Binder mutations at a strand and helix site on dienelactone hydrolase

The site on this dienelactone hydrolase from Enterobacteriaceae posed a mixed chemical problem. A strand rich in glycine offered backbone groups but few side chains to grip, while beside it lay a patch of aliphatic and aromatic residues with charges at its rim. A binder had to cover the nonpolar surface without stranding the polar groups.

The target sequence was: MKHIQIRNSDMAWHIAANIQFPPNFDESKQYPAIISVHPFGSCKEQTSGNIYGKALAEKGYVVLAYDASFQGESGGEPRWIEDPTQRVEDISRVIDYAVTLPYVDAERIGVLGVCGGGWLCH

The starting design, a 68-residue minibinder, was: SFEKMLNDFLEIFSMLAKEMGVDEEEVEKIKEEIKKAARNGFAQFKLEKPDGGYLYLEIYFYGPPLNN

Predicted structure:
């Protein structure tokens, strides 16, 4: 797992992200990518998202998981607010970063958010 | 493609649900319902179990950007 901070000239603050790599990762190859998004709303199941992210990495995806603006290790003030417009911008900025990676196939990028209730959300 | 990504997710879902003791016939029904709900790269799904437990799955798929 690789920890990164995403910030280009269009961003007022950084987005903290992790990259999970498929087994036998080869930097000279191109892989499909999944942007793992924390679902909008009250879901707290980062563990469920991490479980699916790890399983997808094992199926050959490069998985980028990130903290939304105002949350976790990502920037932005005020803290811990939900802003739907900014969430759309965050997704766009993470995709912009992902397509700069030489090992990511820009034509095969998906976005996935998963919230598991009861059994996965302890 | 979106279809391959969806199928890869459904395989993972099936494996995890079976490990948690969900009946195989119910797992296959849920997979078919998720496929029916998937439209233009989006799927939302909520499930309540008969024994009083529950599972919320909200799945947002964006297909790869179109190559223009």
């Amino acid at each position: 797992m690789k920890h990164i901070q995403i910030r280009n000239s269009d961003m007022a603050w950084h987005i903290a992200a992790n990259i999970q790599f498929p087994p036998n990762f080869d930097e000279s190859k191109q892989y499909p990518a999944i942007i793992s998004v924390h679902p909008f709303g009250s879901c707290k199941e980062q563990t469920s998202g991490n479980i699916y992210g790890k399983a997808l990495a094992e199926k050959g995806y490069v998985v980028l998981a990130y903290d939304a603006s105002f949350q976790g290790e990502s920037g932005g003030e005020p803290r811990w607010i939900e802003d739907p417009t900014q969430r759309v911008e965050d997704i766009s900025r993470v995709i912009d970063y992902a397509v700069t990676l030489p090992y990511v196939d820009a034509e095969r990028i998906g976005v996935l958010g998963v919230c598991g209730g009861g059994w996965l959300c302890h | 493609s979106f279809e391959k990504m969806l199928n890869d997710f459904l395989e993972i879902f099936s494996m995890l649900a079976k490990e948690m003791g969900v009946d195989e016939e119910e797992v296959e029904k849920i997979k078919e319902e998720i496929k029916k709900a998937a439209r233009n790269g989006f799927a939302q799904f909520k499930l309540e179990k008969p024994d009083g437990g529950y599972l919320y799955l909200e799945i947002y798929f964006y297909g790869p950007p179109l190559n223009n």

All structures and binding effects described here, however plausible, were computed and not measured.

The binder's first helix lay across the patch, with Met5, Phe9, Ile12 and Leu16 against target residues including Ile34, Tyr52, Leu56 and Leu112. Binder Asp8 hydrogen-bonded to target Tyr61, binder Glu11 formed a salt bridge with target Lys59, and the binder's second strand lay near the target strand. Each variant was compared with the parent sequence, meaning the best design up to that point.

The first variant combined p.Leu55Phe, p.Leu57Ile and p.Tyr62Val. The original residues only grazed the target, Leu55 near Gly116, Leu57 near Val114 and Tyr62 near Ile109. After these mutations the binder was predicted to hold on about as tightly as the parent sequence, which was kept. Phe55 met target Gly116, and Val62 packed on target Ile95 and Ile109 with a backbone hydrogen bond to the latter, but the added contacts brought no evident benefit.

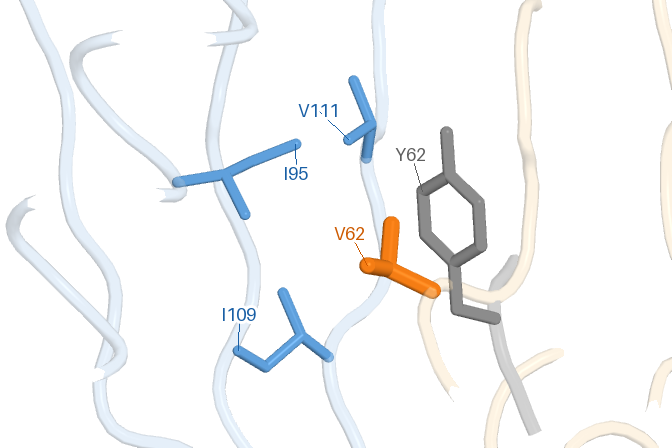
The p.Tyr62Val site beside target Ile95, Ile109 and Val111, with the old binder laid onto the new pose, the old side chain gray, the new one orange and target residues blue. These views use one predicted model apiece and draw its polar contacts as dashes; only those that persist from model to model count as bonds in the text.

The mutations p.Glu58Ile and p.Tyr62His replaced residues that lightly touched target Gly113 and Ile109, respectively. The predicted result was enhanced binding, and this variant became the parent sequence. The pose shifted, with Ile58 packing on target Phe40 and pairing its backbone with target Gly113. His62 made the same contacts Val62 had, and binder Phe2 reached target Arg108. A nonpolar, strand-favoring isoleucine plausibly suited the aromatic neighbor better than a carboxylate, though neither mutation was tested alone.

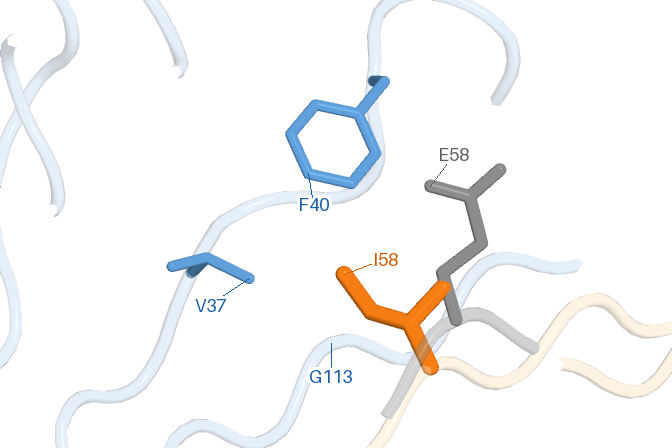
The p.Glu58Ile site with target Val37, Phe40 and Gly113, the old binder laid onto the new pose.

Next came p.Lys4Arg and p.Leu57Ile. Lys4 had skimmed target Lys59 and Tyr61, and Leu57 the target strand from Leu112 to Val114. Predicted binding went down, and the pair was dropped. Both new side chains remained marginal, while binder Phe9 moved from target Ile34 toward Tyr52 and Val114, and binder Phe2 left target Arg108. The contacts did not clearly explain the decline.

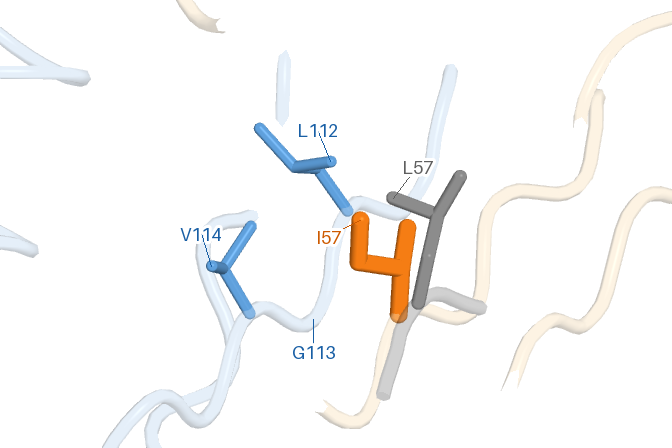
The p.Leu57Ile site with target Leu112, Gly113 and Val114.

One variant changed the first helix with p.Met5Val, p.Glu11Arg, p.Ile12Glu and p.Leu16Thr. On the target, Met5 had packed on Tyr61 and Ile109, Glu11 had paired with Lys59, Ile12 had covered Tyr52 and Leu56, and Leu16 had met Val114 and Trp119. The calculation suggested far poorer binding, so the parent sequence stood. No reliable pose emerged. Shortening nonpolar side chains, putting a carboxylate in the patch and facing a lysine with an arginine could each have contributed.

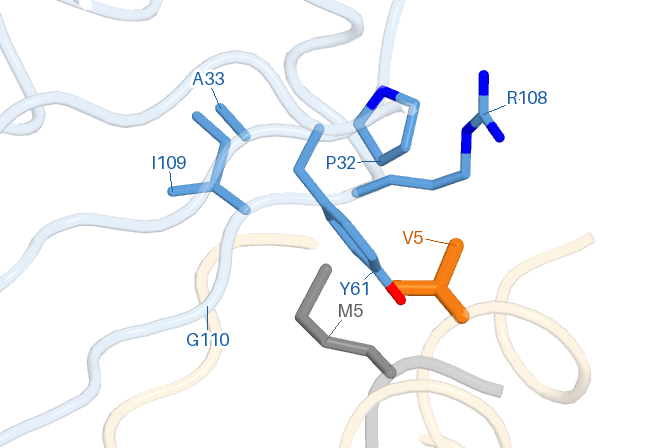
The p.Met5Val site with target residues including Tyr61, Arg108, Ile109 and Gly110.

The set p.Ile12Leu, p.Leu16Ala and p.Leu57Ala altered the same helix contacts at positions 12 and 16, along with the light touch of Leu57 on the target strand. This binder was expected to hold on more loosely than the parent sequence and was set aside. Leu12 preserved the packing on target Tyr52 and Leu56, but Ala16 scarcely reached the target, and Ala57 only brushed target Gly113. Lost nonpolar bulk was the likeliest cost.

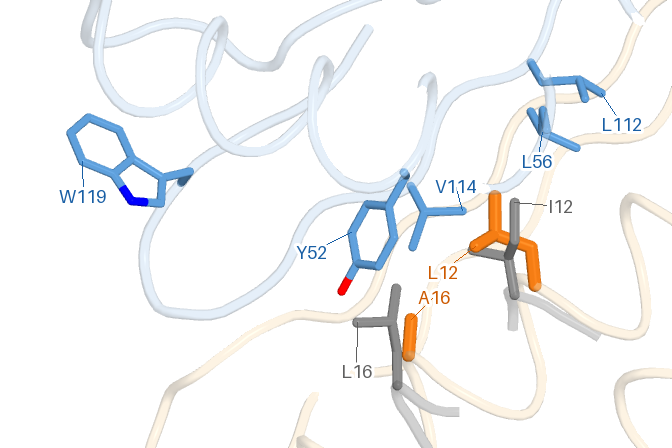
The p.Ile12Leu and p.Leu16Ala sites with target Tyr52, Leu56, Leu112, Val114 and Trp119.

In p.Phe2Leu, p.Asp8Glu and p.Met20Val, the original residues had rested on target Arg108, on target Lys59 and Tyr61, and on target Trp119, respectively. Modelled binding was impaired, and none was retained. Leu2 still met target Arg108, and Val20 moved to target Gly117. Glu8 formed a salt bridge with target Lys59 but gave up the hydrogen bond to target Tyr61, while binder Glu11 lost its own bridge. The longer acid may simply have displaced a useful polar arrangement.

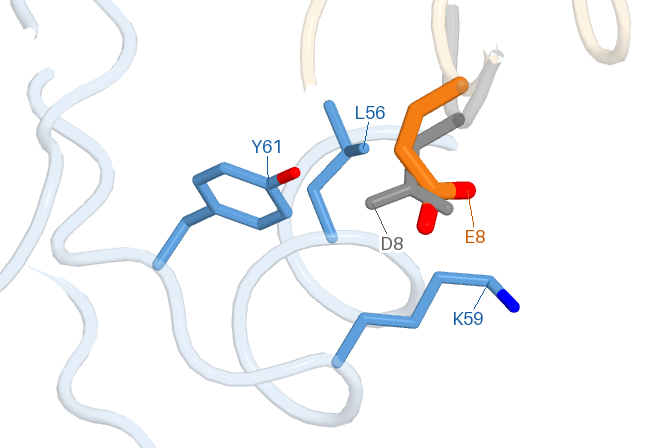
The p.Asp8Glu site with target Leu56, Lys59 and Tyr61.

Another variant carried p.Ser1Arg and p.Phe9Tyr. Ser1 had hardly touched target Arg108, whereas Phe9 sat among target Ile34, Leu56 and Leu112. Binding fell in the prediction, leaving the parent sequence in place. Arg1 gained a salt bridge to target Glu107, and Tyr9 packed on target Ile34, Val111 and Leu112 with no hydrogen bond to the target. Burying a hydroxyl there probably cost more than an exposed ion pair returned.

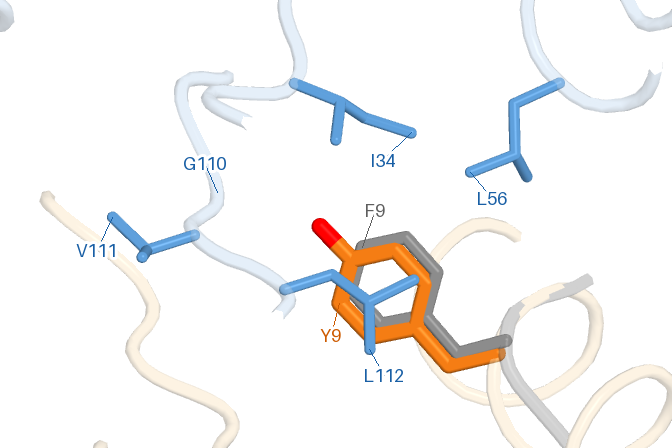
The p.Phe9Tyr site with target Ile34, Leu56, Gly110, Val111 and Leu112.

The mutations p.Phe2Ala, p.Leu57Met, p.Ile59Val and p.Phe61Leu replaced the binder's contact with target Arg108 and side chains that skimmed the target strand from Ile109 to Val114. The model pointed to poorer binding, and the variant was discarded. Met57 packed on target Leu112, but Ala2 had no stable contact, Val59 and Leu61 stayed peripheral, and binder His62 lost target Ile95. Trimming several side chains together may have loosened this end of the interface.

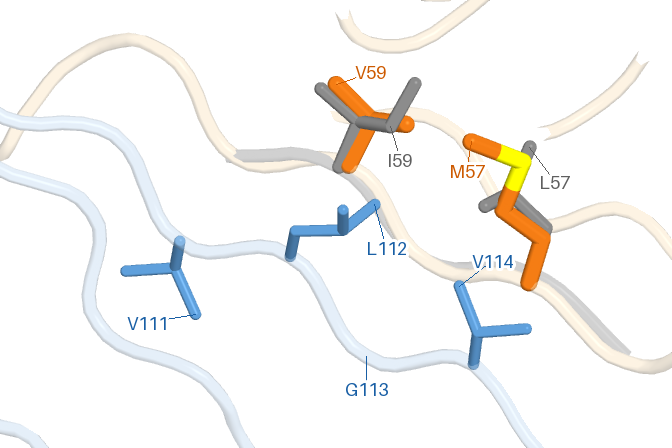
The p.Leu57Met and p.Ile59Val sites with target Val111, Leu112, Gly113 and Val114.

The pair p.Phe9Arg and p.Leu57Arg replaced the ring lying on target Ile34, Leu56 and Leu112 and the leucine bordering target Leu112 to Val114. The binder was predicted to hold on far more loosely, and the parent sequence was unchanged. The complex could not be placed with confidence. Both arginines would have faced nonpolar surface, which probably could not compensate for stripping water from their charges.

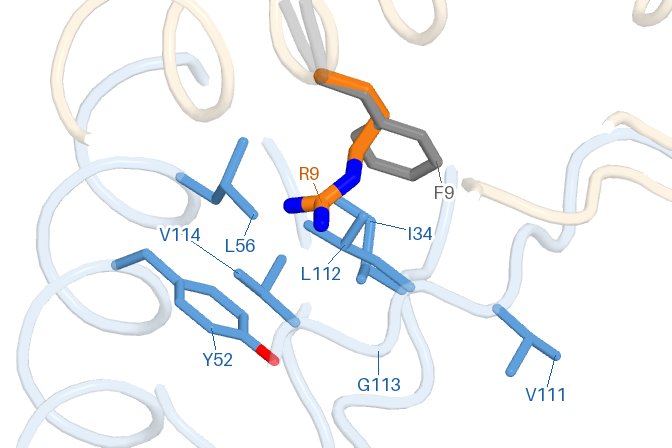
The p.Phe9Arg site with target Ile34, Tyr52, Leu56 and Leu112, the variant laid onto the earlier design's pose.

The following variant joined p.Asp8His, p.Leu16Phe and p.Ile58Lys. Asp8 had hydrogen-bonded to target Tyr61, Leu16 had packed on target Val114 and Trp119, and Ile58 on target Phe40. A large impairment was predicted, and the set was rejected. His8 kept the hydrogen bond, but Phe16 turned to target Ile51 and Tyr52, and Lys58 kept its backbone pairing while losing target Phe40. That lost packing, a ring displacing the helix, or the removal of an acid near target Lys59 could have been responsible.

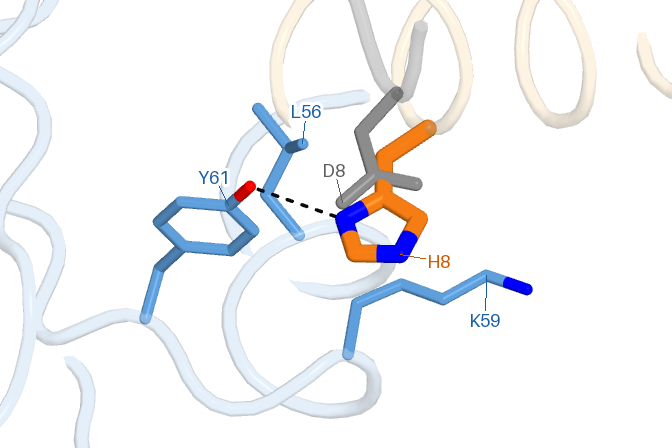
The p.Asp8His site with target Leu56, Lys59 and Tyr61.

Then came p.Phe9Met, p.Leu16Arg and p.Tyr56Asp. Phe9 and Leu16 had made the nonpolar contacts just described, and Tyr56 had paired its backbone with target Cys115. Computed binding went up, making this the new parent sequence. Met9 packed on target Ile34, Gly110 and Leu112. Arg16 lay along target Tyr52 and Val114 and hydrogen-bonded to the backbone of target Gly116, while Asp56 kept its pairing and touched target Pro39. Flexible methionine may have fitted the patch well, and arginine could offer both a hydrocarbon stem and a polar tip, but their shares of the gain were unresolved.

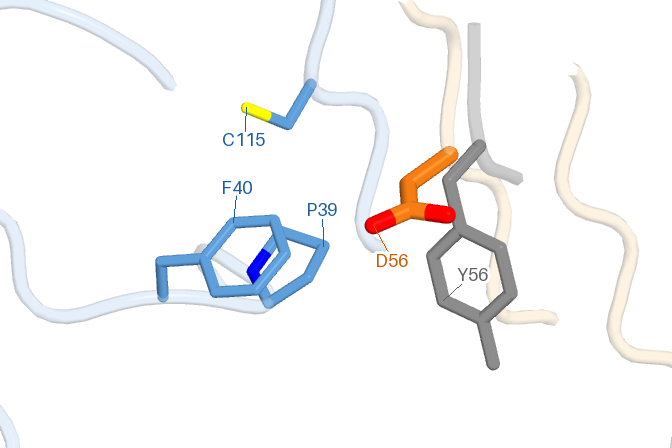
The p.Tyr56Asp site with target Pro39, Phe40 and Cys115.

A further variant combined p.Ile30Ser, p.Gly53Arg, p.Tyr54Trp and p.Leu57Ile. Ile30 had no lasting target contact, and Gly53 and Leu57 only slight ones. Tyr54 packed on target Cys115, Gly117 and Gly118, pairing its backbone with Gly117. The calculation suggested better binding, and all were carried forward. Arg53 packed on target Trp119, Trp54 covered target Cys115 to Gly117 with the pairing intact, Ile57 packed on target Leu112 and Val114, and Ser30 stayed away. A broad indole plausibly suited the exposed glycine backbone. Since p.Leu57Ile had also appeared in neutral and poorer variants, any benefit from it seemed to depend on context.

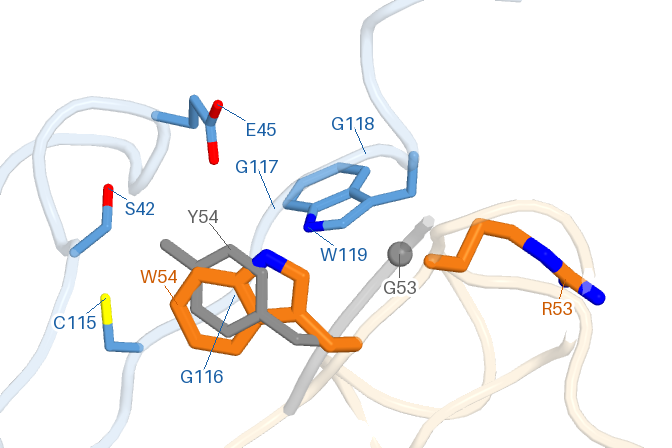
The p.Tyr54Trp and p.Gly53Arg sites with target Ser42, Glu45 and Cys115 through Trp119.

The mutations p.Lys4Arg and p.Glu24Pro affected a residue at the fringe of target Lys59 and Tyr61 and a second-helix residue with no steady target contact. The modelled grip was about as tight as that of the parent sequence, which was retained. Arg4 grazed target Tyr61 and Pro24 remained out of contact, consistent with both lying outside the main interface.

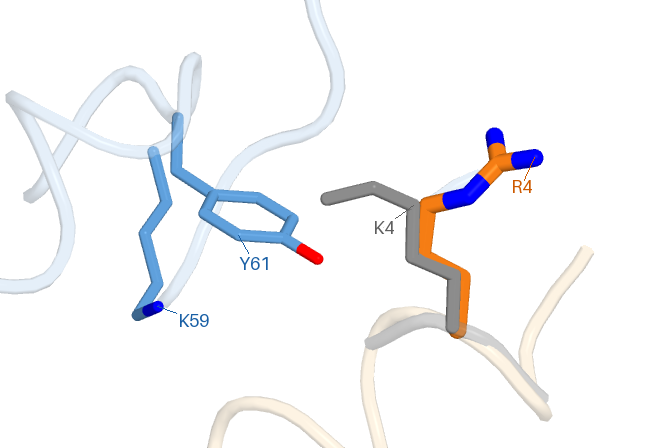
The p.Lys4Arg site with target Lys59 and Tyr61.

With p.Ser1Gln and p.Arg16Leu, the binder exchanged an unengaged serine and an arginine that by then hydrogen-bonded to target Tyr52 and packed on target Trp119. No net effect on binding was predicted, and neither was adopted. Gln1 hydrogen-bonded to the backbone of target Glu107, and Leu16 packed on target Tyr52, Val114 and Leu120. Position 16 apparently did not require a charge, although Gln1 could have masked a loss.

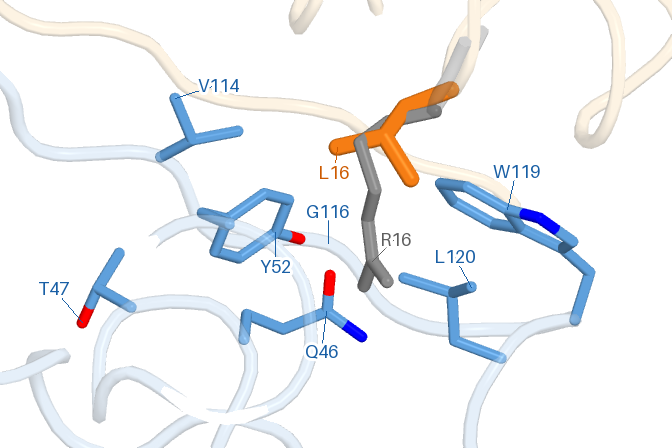
The p.Arg16Leu site with target residues including Tyr52, Val114, Trp119 and Leu120.

The set p.Arg16Tyr, p.Asp56Asn and p.Tyr60Gly changed that same arginine and strand residues whose backbones paired with target Cys115 and Val111, respectively. Tyr60 also packed on target Val111. Predicted binding dropped sharply, and the parent sequence stayed. The backbone bonds survived, but Gly60 offered no side-chain packing, Tyr16 lay on target Thr47, Tyr52 and Val114, and binder Trp54 lost target Cys115 and Gly116. Glycine may have destabilized the strand, and a ring at position 16 again accompanied a large decline.

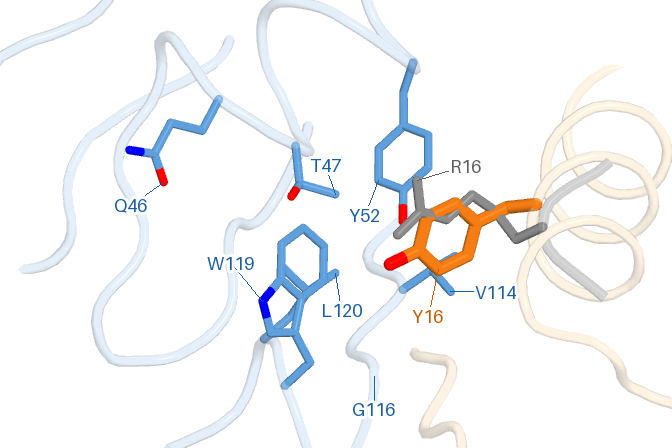
The p.Arg16Tyr site with target residues including Thr47, Tyr52, Val114 and Trp119.

Next were p.Lys46Arg, in the binder's first strand and without a steady target contact, and p.Pro64Met, in a loop that brushed target Glu107. The model indicated better binding, and this variant became the parent sequence. Neither new residue touched the target consistently, so the contacts did not explain the gain.

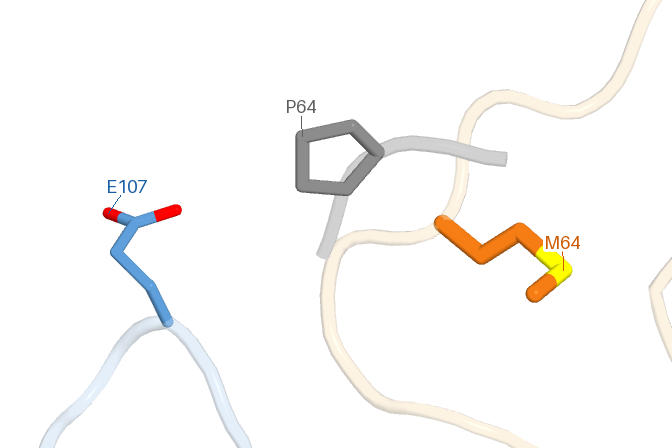
The p.Pro64Met site with target Glu107.

Another variant paired p.Lys4Arg, at the edge of target Lys59 and Tyr61, with p.Leu66Pro, in a tail position with no stable target contact. The binder was expected to hold on about as tightly as before, so the parent sequence was kept. Arg4 again grazed target Tyr61 and Pro66 stayed clear, while binder Met15 picked up target Tyr52. These outlying positions seemed to matter little.

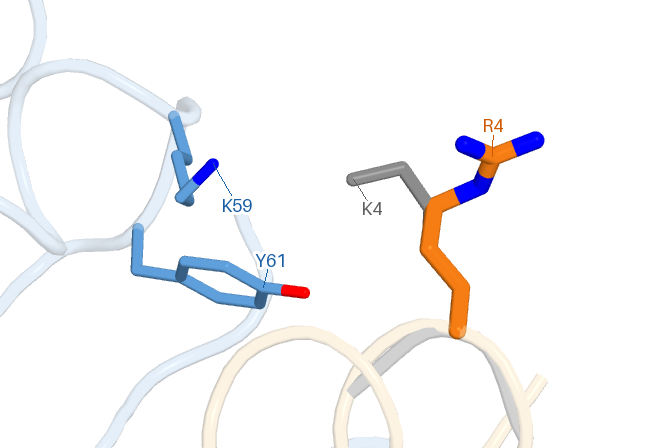
The p.Lys4Arg site beside target Lys59 and Tyr61.

The mutations p.Ile12Val, p.Ile57Asn, p.Ile58Ser and p.Ile59Val all replaced isoleucines. On the target, Ile12 had packed on Tyr52 and Leu56, Ile57 on Leu112 and Val114, Ile58 on Pro39, and Ile59 on Leu112. Computed binding was severely impaired, and the variant was dropped. The pose shifted, with Ser58 pairing to target Cys115 instead of Gly113 and binder Tyr60 to target Gly113. Both valines still packed, but Asn57 barely reached the target. The small polar residues probably let the strand slip out of register.

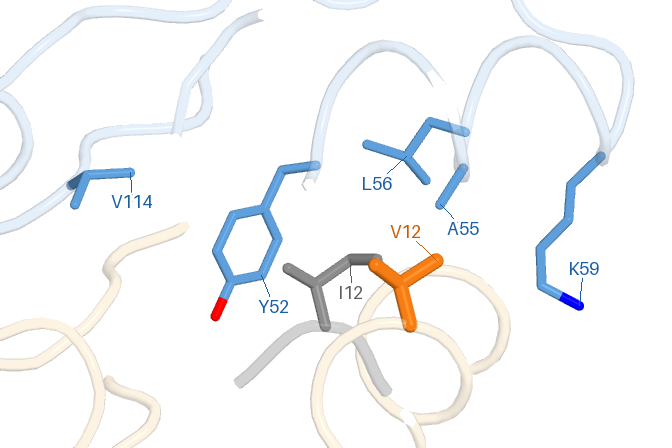
The p.Ile12Val site with target Tyr52, Ala55, Leu56, Lys59 and Val114.

A variant with p.Lys4Ile, p.Asp8Asn, p.Trp54Asn and p.Ile57Asn changed the peripheral Lys4, the partner of target Tyr61, the indole covering target Ser42, Cys43 and Cys115 to Gly117, and the isoleucine on target Leu112 and Val114. Binding fell steeply in the prediction, and the parent sequence stood. No trustworthy pose was found. Replacing large nonpolar contacts with small amides was a likely cause, though the mutations were not separated.

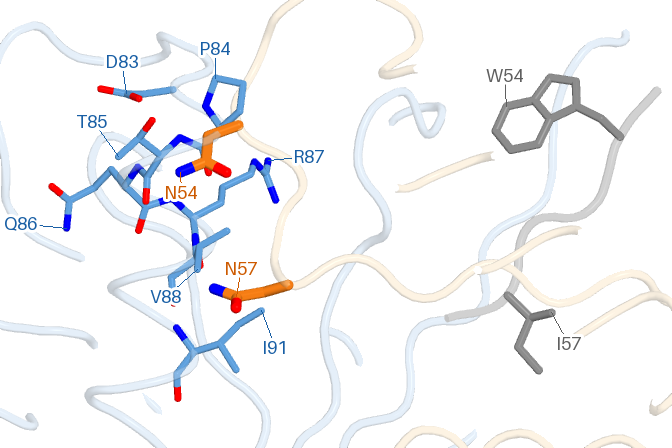
The p.Trp54Asn and p.Ile57Asn sites with target Asp83 through Val88 and Ile91, the variant laid onto the earlier design's pose.

The best design overall was the variant that added p.Lys46Arg and p.Pro64Met. It also carried p.Phe9Met, p.Leu16Arg, p.Ile30Ser, p.Gly53Arg, p.Tyr54Trp, p.Tyr56Asp, p.Leu57Ile, p.Glu58Ile and p.Tyr62His. It was predicted to bind far better than the starting design, through a confidently modelled interface.

Its sequence was: SFEKMLNDMLEIFSMRAKEMGVDEEEVEKSKEEIKKAARNGFAQFRLEKPDGRWLDIIIYFHGMPLNN

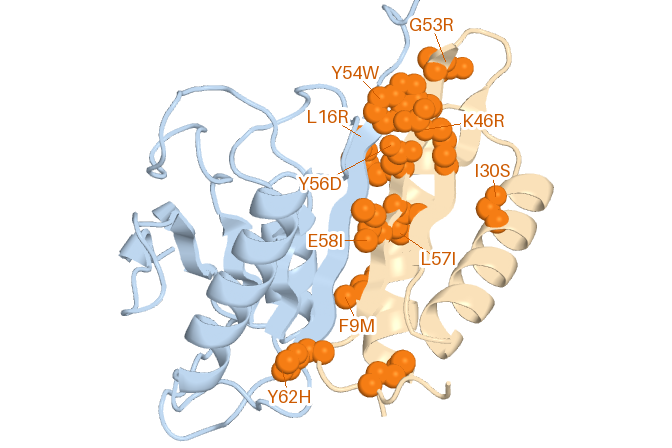
The final complex, with the target pale blue, the binder pale orange and side chains that differ from the start shown as orange spheres.

The predictions favored a binder that extended the target's sheet and covered the neighboring patch with a helix. Binder positions 54, 56, 58, 60 and 62 paired their backbones with target Gly117, Cys115, Gly113, Val111 and Ile109, respectively. The preferred strand had a broad aromatic at 54, isoleucines at 57 to 59 and tyrosine at 60, with Arg53 against target Trp119. On the helix, the predictions favored methionine at 5, methionine or phenylalanine at 9 and isoleucine at 12, facing target Ile34, Tyr52, Leu56 and Leu112. Position 16 accepted leucine or arginine. At the rim, binder Asp8 and Glu11 served target Tyr61 and Lys59, and binder Phe2 rested on target Arg108.

The predictions disfavored variants with charged or hydroxyl-bearing residues at binder position 9, an acid at 12, small or aromatic residues at 16, polar residues at 57 and 58, or glycine at 60. New polar contacts at the rim did not by themselves signal improvement. Because every variant combined mutations, these preferences remained inferences about individual positions.